The surface this binder covers is mostly one long helical face, a stripe of leucines flanked by charged and polar side chains, with a loop at its N-terminal end and a small patch from later in the chain at the other. It belongs to an AsnC family protein from Bacillota. Every structure here, and every verdict on binding, comes from computational prediction rather than measurement.

Target: MAKRPTMKQLQMNDQQQSKQLAKLTQELNDLKAKSTHTDERLKNLERREIITLLQEKNIPGSSKYRYTYEEIAEIVGTSPSTVARIAKEEGISRRTYKVL

Starting binder: GKEEEDEDEELEELLKRNEERQKEIDRVMKARLEVIKEEAKLHMRAFLRNVQTNGHTNFEDALEYLPELERMMQHYHRVQEREEKMKKKQ

Predicted starting complex, target first:
């Protein structure tokens, strides 16, 4: 014999579900905000690593760069186009526009 | 009479609402686990990348990833345990 829930039991469960849902939703929103901040922080650290590698020279005082864009992309785990984009944004691009 | 029929209608409406809210709770719990999992993956990738590049990582900055990764993994396990306990109560 299955026992039918009472009105009082359902009303209590409804109140518990409302509180639980509100708490879980707030936790989800907080986690999403944290995740966005974490992602931004990690991207900034990756960017700083790329900038460091872009500026590294073969020998101290040399004009020759230690790594190519492709090597930097391999080291960091990104694409050469991402490395090139960051170089442009930071004003340290190794490529120049043709002057006509 | 009418009063008993009205109470039965109200009971049925509460049953339906309980079911709908439980589905919503389950959906939010799954979404929460997915966000935690993705954040843990981000920290693991950052840690591995810094280890692999060795010559360009400030060692103290690299060590900063380890405590955060551990905290996120512990958080993921706690949430997963809580979700499984809730499923057993169903």
């Amino acid at each position: 014999m299955a026992k039918r829930p009472t009105m009082k039991q359902l009303q209590m469960n409804d109140q518990q579900q409302s509180k639980q849902l509100a708490k879980l939703t707030q936790e989800l929103n907080d986690l999403k905000a944290k995740s966005t901040h974490t992602d931004e922080r990690l991207k900034n650290l990756e960017r700083r690593e790329i900038i460091t590698l872009l500026q590294e020279k073969n020998i101290p005082g040399s004009s020759k760069y230690r790594y190519t864009y492709e090597e930097i992309a391999e080291i960091v785990g990104t694409s050469p186009s991402t490395v090139a984009r960051i170089a442009k944004e930071e004003g340290i691009s190794r490529r120049t526009y043709k002057v006509l | 009479g009418k009063e008993e029929e009205d109470e039965d209608e109200e009971l049925e409406e509460l049953l339906k609402r309980n079911e709908e809210r439980q589905k919503e709770i389950d959906r939010v719990m799954k979404a929460r686990l997915e966000v935690i999992k993705e954040e843990a993956k981000l920290h693991m990738r950052a840690f591995l990348r810094n280890v692999q590049t060795n010559g360009h990582t400030n060692f103290e900055d690299a060590l900063e990833y380890l405590p955060e990764l551990e905290r996120m993994m512990q958080h993921y396990h706690r949430v997963q345990e809580r979700e499984e306990k809730m499923k057993k109560k169903q």

The binder has 90 residues and two helices, the first making most of the contacts. Each step mutates the incumbent, the best design so far. Residues belong to the binder unless marked as the target's.

## Step 1: positions 11 and 32

Are L11Y and R32M worth making?

Result: Probably, yes. A gain in binding is predicted.

Both sit on the first helix. Y11 keeps the leucine's contacts with target R4, M7 and L10, and adds packing and a backbone hydrogen bond at target P5. M32 gives up a salt bridge to target E27 but still lies against target L28 and L31, a plausible home for a nonpolar chain. R82, on the second helix, now pairs with target E27. Either mutation could explain the gain, and both enter the incumbent.

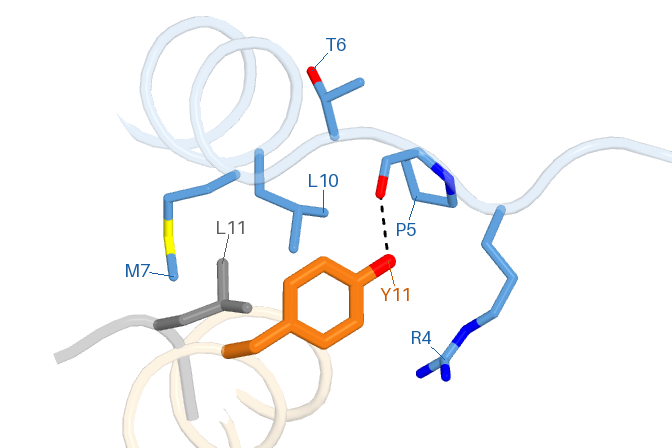
L11Y beside target R4, P5, M7 and L10, with the old side chain in gray, the new in orange and target residues in blue. In every panel, a dashed line is a polar contact in that particular model; some don't hold up in repeat predictions, and the text doesn't count them.

## Step 2: positions 21, 48 and 49

Would R21K, L48V and R49H loosen the binder's grip?

Result: No, the modelled grip stays about the same.

K21 preserves the salt bridge to target D14, trading a hydrogen bond to its backbone for one to target S18. H49 loses the salt bridge to target E49 but still bonds to the backbone of target V76. Position 48 has no lasting contact either way. The incumbent stays.

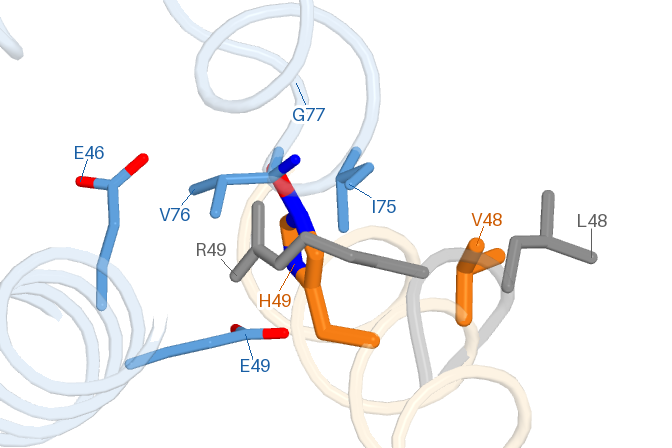
R49H and L48V near target E49 and V76.

## Step 3: positions 11, 18 and 28

Do Y11F, N18Q and V28L cost us any binding?

Result: No cost; binding is predicted to hold.

Lacking a hydroxyl, F11 loses the link to target P5 but keeps target R4, M7 and L10, so that hydrogen bond may be dispensable. Q18 still bonds to target N13 and Q17. L28 touches only target L24, whereas valine also reached target L28. None is kept.

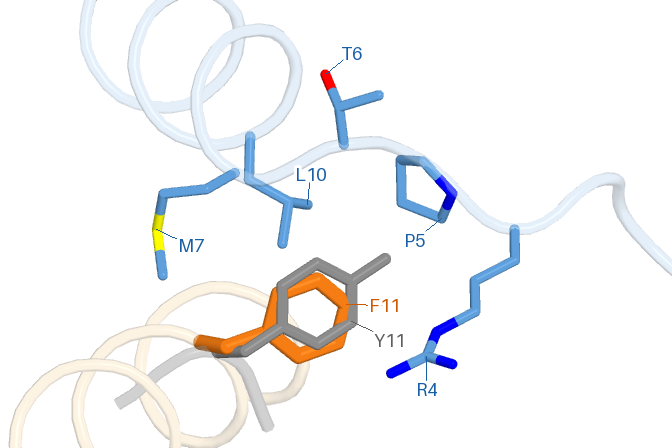
Y11F among target R4, P5, M7 and L10.

## Step 4: positions 5, 12 and 75

With E5L, E12D and H75M, is binding stronger or weaker?

Result: Neither; it is predicted to be about equal.

Position 5 stays off the interface. The shorter D12 loses glutamate's salt bridge to target R4, perhaps cheaply because exposed charges are well served by water. On the second helix, M75 rests on target L31 as histidine did. The incumbent is unchanged.

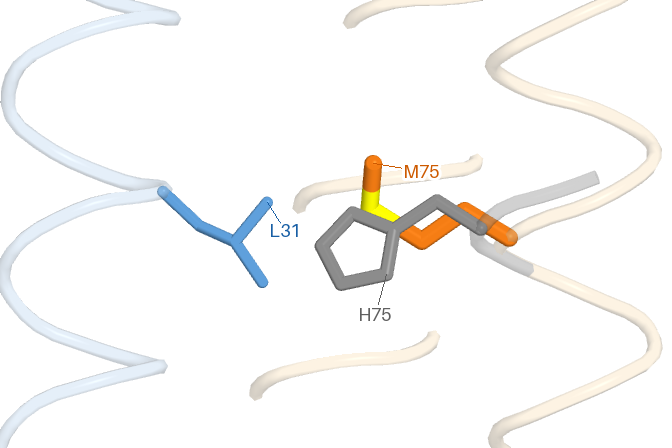
H75M next to target L31.

## Step 5: positions 11 and 86

What do Y11F and M86L do to affinity?

Result: They leave predicted affinity about where it was.

F11 now contacts only target M7 and L10, suggesting that this nonpolar pair is the ring's main footing. L86, late in the second helix, only grazes target Q20, which methionine leaned on. Neither carries forward.

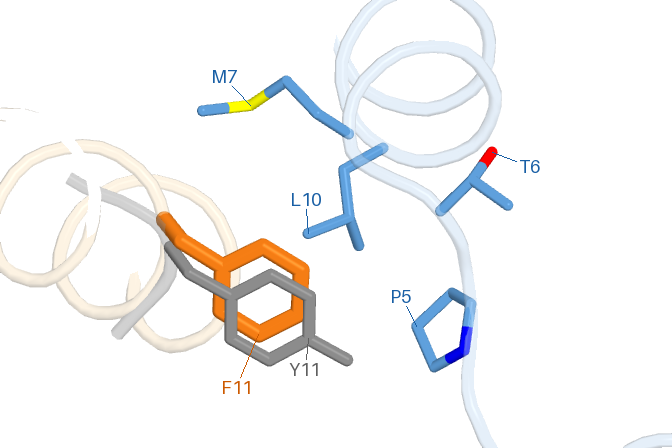
Y11F near target M7 and L10, with the old binder laid onto the new pose.

## Step 6: positions 14, 22 and 46

Is there a case for L14V, Q22E and A46S?

Result: Not for binding; no real change is expected.

The smaller V14 keeps target L10, swapping target Q11 and D14 for M7. E22 gains a hydrogen bond to target Q17, while S46, like alanine, hardly reaches target L42. Elsewhere, E64 loses its salt bridge to target R41. Gains and losses may cancel, and the incumbent stands.

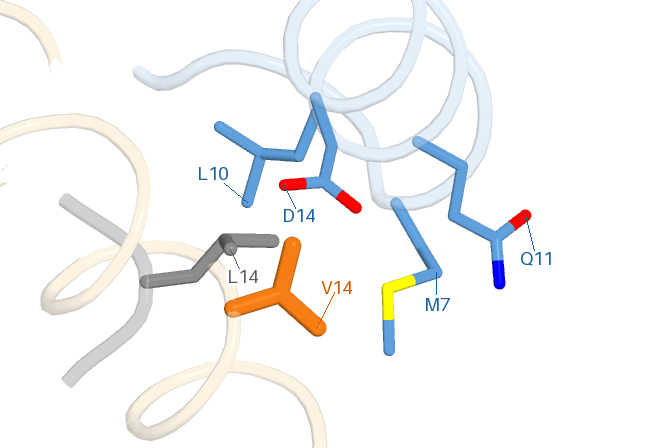
L14V facing target M7, L10, Q11 and D14.

## Step 7: positions 12, 39 and 65

Would a variant with E12M, E39L and Y65V lose its hold?

Result: No, its hold is predicted to stay much the same.

M12 drops the salt bridge to target R4. L39 still sits on target S35 and T38, without glutamate's hydrogen bond to the latter. On the second helix, V65 gives up tyrosine's packing against target L42 and L45. These contacts appear replaceable, but the variant is not kept.

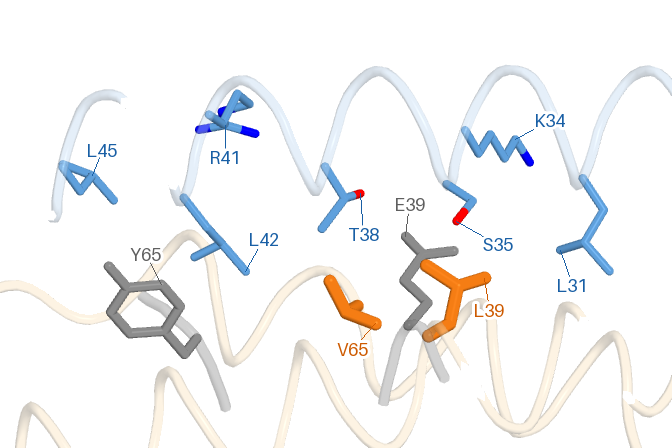
E39L and Y65V along target S35, T38, L42 and L45.

## Step 8: positions 14, 29 and 39

Is there a binding penalty for L14M, M29F and E39Q?

Result: No, modelled binding holds steady.

M14 keeps target L10 and D14 and exchanges target Q11 for M7. F29 meets only target L24, as methionine did, so the ring finds no new partner. The uncharged Q39 hydrogen bonds to target D39 instead of T38. The incumbent remains.

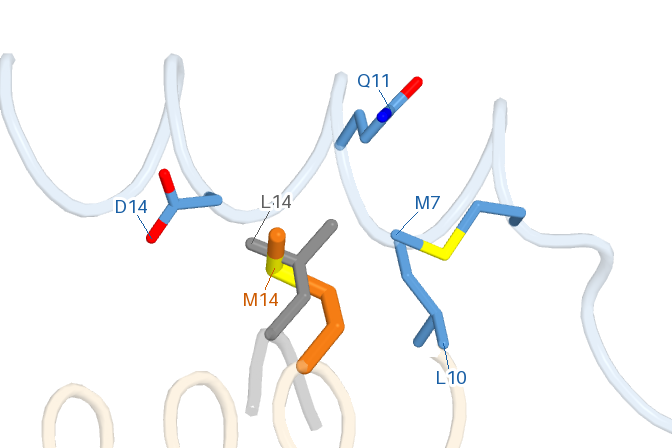
L14M beside target M7, L10, Q11 and D14.

## Step 9: positions 24, 35 and 39

Which word fits binding after E24K, V35I and E39L: stronger or weaker?

Result: Neither; the prediction is roughly level.

Position 24 touches target L21 with either charge, probably through the carbon part of its side chain. I35 adds target K32 to its contact with target L31. L39 loses the hydrogen bond to target T38 but reaches target K34. The extra packing brings no clear benefit, and nothing is adopted.

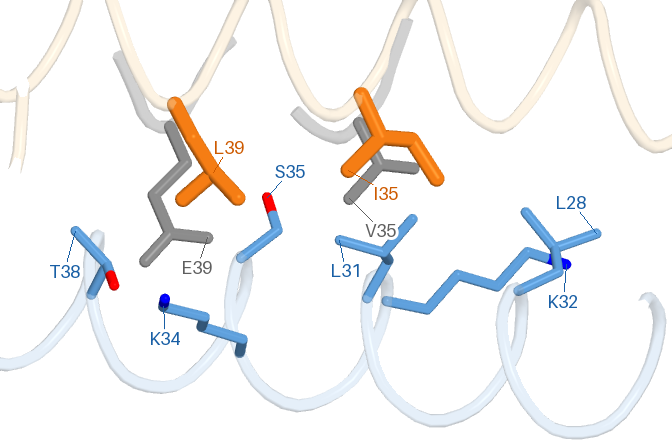
E39L and V35I against target L31, K32, K34, S35 and T38.

## Step 10: positions 17, 25 and 39

How do R17F, I25V and E39Y affect affinity?

Result: They reduce predicted affinity.

F17 replaces a salt bridge to target D14 with mere packing. The shorter V25 keeps target L21 but trades target Q17 for Q20. Y39 lies over target K34, S35 and T38 with no hydrogen bond. V28 and Y65 also lose contact with target L28 and L42, respectively. Looser packing along the leucine stripe may be responsible, though no single mutation can be blamed. The incumbent stays.

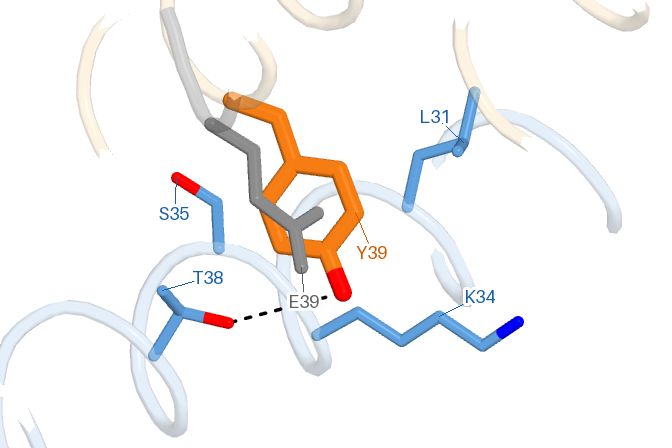
E39Y over target K34, S35 and T38.

## Step 11: positions 10, 12 and 24

Are E10L, E12L and E24D worth a try?

Result: Not for binding, which is expected to stay put.

L10 touches target M7 just as glutamate did, and D24 keeps target L21. L12 loses the salt bridge to target R4, which gains a hydrogen bond from Y11. Making this end of the helix greasier appears to offer little, and none is retained.

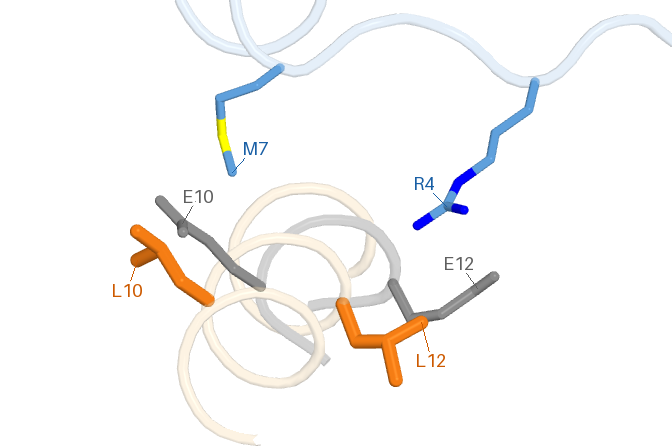
E10L and E12L near target R4 and M7.

## Step 12: positions 14, 24 and 36

Would L14F, E24N and I36Y weaken the grip?

Result: No, the computed grip is about the same.

F14 adds target M7 to leucine's contacts. N24 stays on target L21 and Y36 on target L31. Meanwhile, M32 slips off target E27, H43 off target T38 and H75 off target L31. The larger rings seem to be accommodated without net benefit, so the incumbent holds.

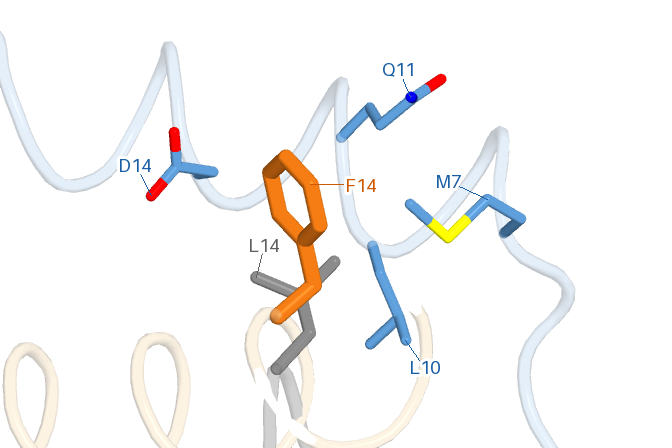
L14F among target M7, L10, Q11 and D14.

## Step 13: positions 12, 46 and 49

Do we give up binding with E12H, A46L and R49G?

Result: No, predicted binding is largely preserved.

H12 loses the salt bridge to target R4, and G49 loses arginine's links to target E49 and V76. L46 reaches target R41 and L42, where alanine made only glancing contact, while Y65 leaves target L42 and L45. The new leucine may offset the losses, but that is an inference. The variant is set aside.

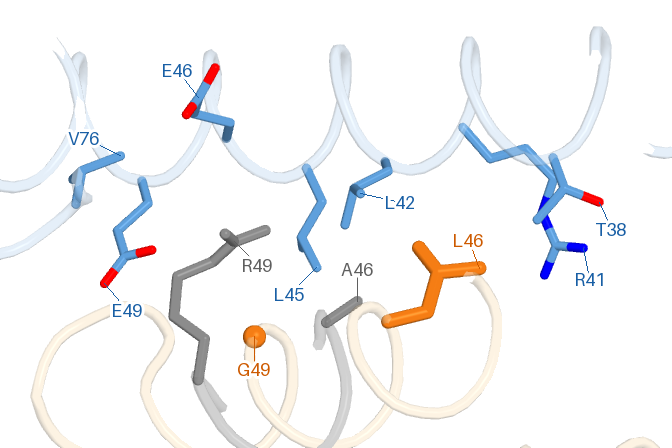
R49G and A46L near target R41, L42, E49 and V76.

## Step 14: positions 28, 39 and 46

Do V28L, E39I and A46I make binding stronger or weaker?

Result: Stronger, according to the prediction.

I39 leaves target T38 and settles against target L31, K34 and S35. I46 spans target L42 and L45, which alanine scarcely approached. L28 keeps target L24 but loses target L28, as in step 3. Nonpolar bulk meeting the target's leucines plausibly outweighs E64's lost salt bridge to target R41, although the mutations are not separated. All three join the incumbent.

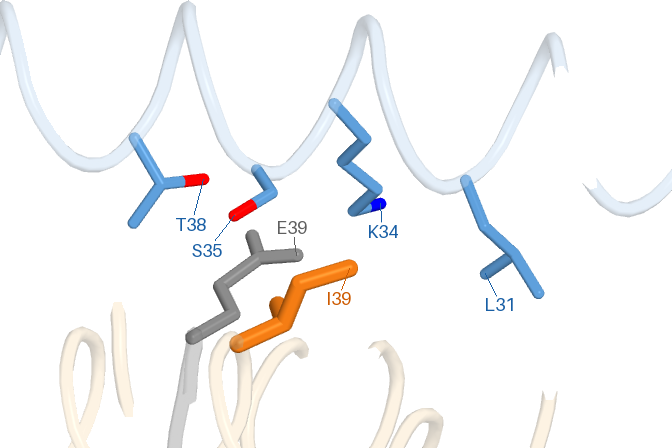
E39I beside target L31, K34, S35 and T38.

## Step 15: positions 32, 45 and 65

What happens to affinity with M32I, R45E and Y65A?

Result: Predicted affinity rises.

I32 touches the same target residues as methionine: L24, E27, L28 and L31. E45 stays on target L42 but loses a salt bridge to target E46, and A65 gives up target R41. H75 gains a hydrogen bond to target E27. These contacts do not readily explain the gain, though a less flexible isoleucine might fit more snugly. All three are carried forward.

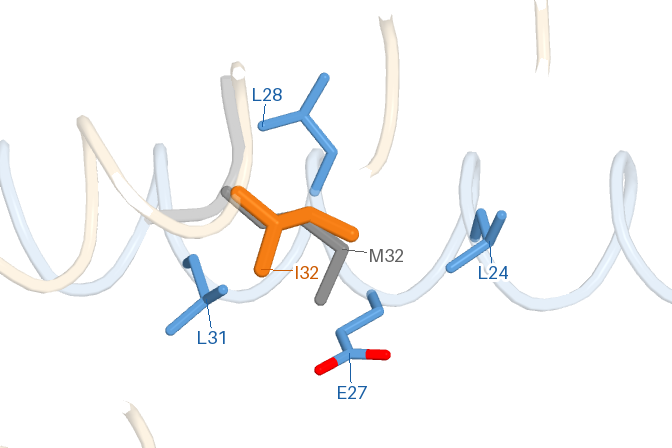
M32I against target L24, E27, L28 and L31.

## Step 16: positions 14, 17 and 86

Would L14Q, R17Y and M86Q be worthwhile?

Result: Not for binding; little change is predicted.

Q14 keeps target L10 and hydrogen bonds to target D14, perhaps compensating as Y17 gives up the salt bridge to that residue. Q86 turns packing on target Q20 into a hydrogen bond, while N18 loses its contacts with target N13. The incumbent is retained.

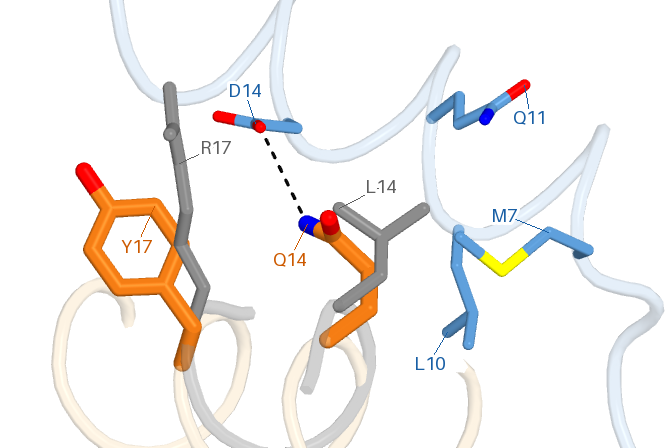
L14Q and R17Y near target L10, Q11 and D14.

## Step 17: positions 7, 14 and 18

Does the grip slip with E7P, L14R and N18G?

Result: No, it is expected to stay about the same.

P7 loses only a faint contact with target M7. R14 still lies along target L10 and Q11. G18 sheds asparagine's links to target L10 and N13 but keeps the backbone hydrogen bond to target Q17. Proline and glycine often destabilize helices, yet no penalty shows here. None is kept.

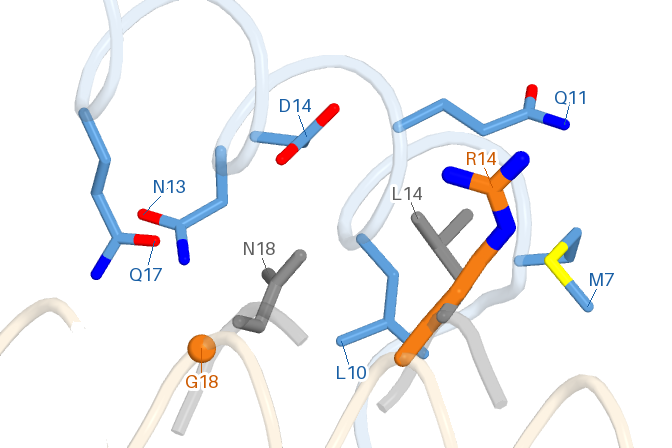
L14R and N18G near target L10, Q11, N13 and Q17.

## Step 18: positions 12, 21 and 39

Do E12R, R21N and I39K cost any binding?

Result: Yes, a loss of binding is predicted.

R12 loses the salt bridge to target R4, a loss tolerated in earlier steps. N21 hydrogen bonds to target D14 and Q17 but cannot pair charges as arginine did, or lysine in step 2. K39 keeps only target S35, losing target L31 and K34, perhaps repelled by that lysine. Positions 21 and 39 are the likelier causes, though neither is isolated. The incumbent stays.

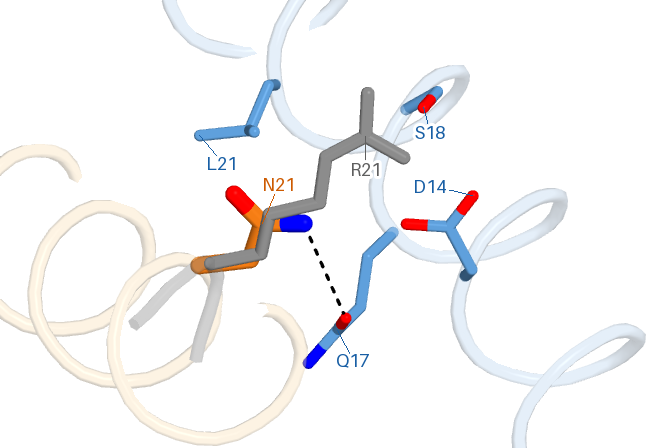
R21N facing target D14, Q17, S18 and L21.

## What this target wants

The best design comes from step 15 and carries L11Y, V28L, M32I (originally R32), E39I, R45E, A46I and Y65A. It is predicted to bind far better than the start, with a confidently modelled interface.

Final binder: GKEEEDEDEEYEELLKRNEERQKEIDRLMKAILEVIKEIAKLHMEIFLRNVQTNGHTNFEDALEALPELERMMQHYHRVQEREEKMKKKQ

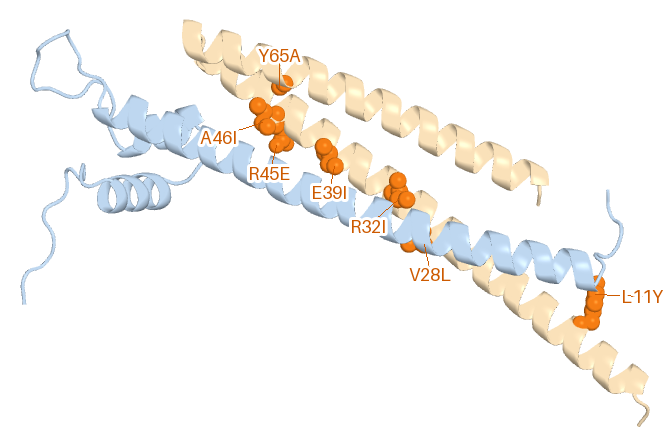
The whole final complex, with the target in pale blue, the binder in pale orange and side chains that differ from the start as orange spheres.

Every step changes several residues, so these lessons are inferences. The predictions favor a nonpolar ridge on the binder's first helix, following the target's leucines from L21 to L45. Positions 25, 28, 32, 35, 39 and 46 form that ridge, with isoleucine at 32, 39 and 46 each arriving in an improved design. They also favor an aromatic ring at 11, against target M7 and L10, and a positive charge at 21, opposite target D14. From the second helix, H75 and R82 meet target E27.

Positions 14 and 24 accept varied side chains, and the salt bridges from 12 and 49 look optional. The predictions argue against the two combinations that weaken modelled binding: tyrosine at 39 with a smaller residue at 25 and phenylalanine at 17, and lysine at 39 with an uncharged 21 and arginine at 12.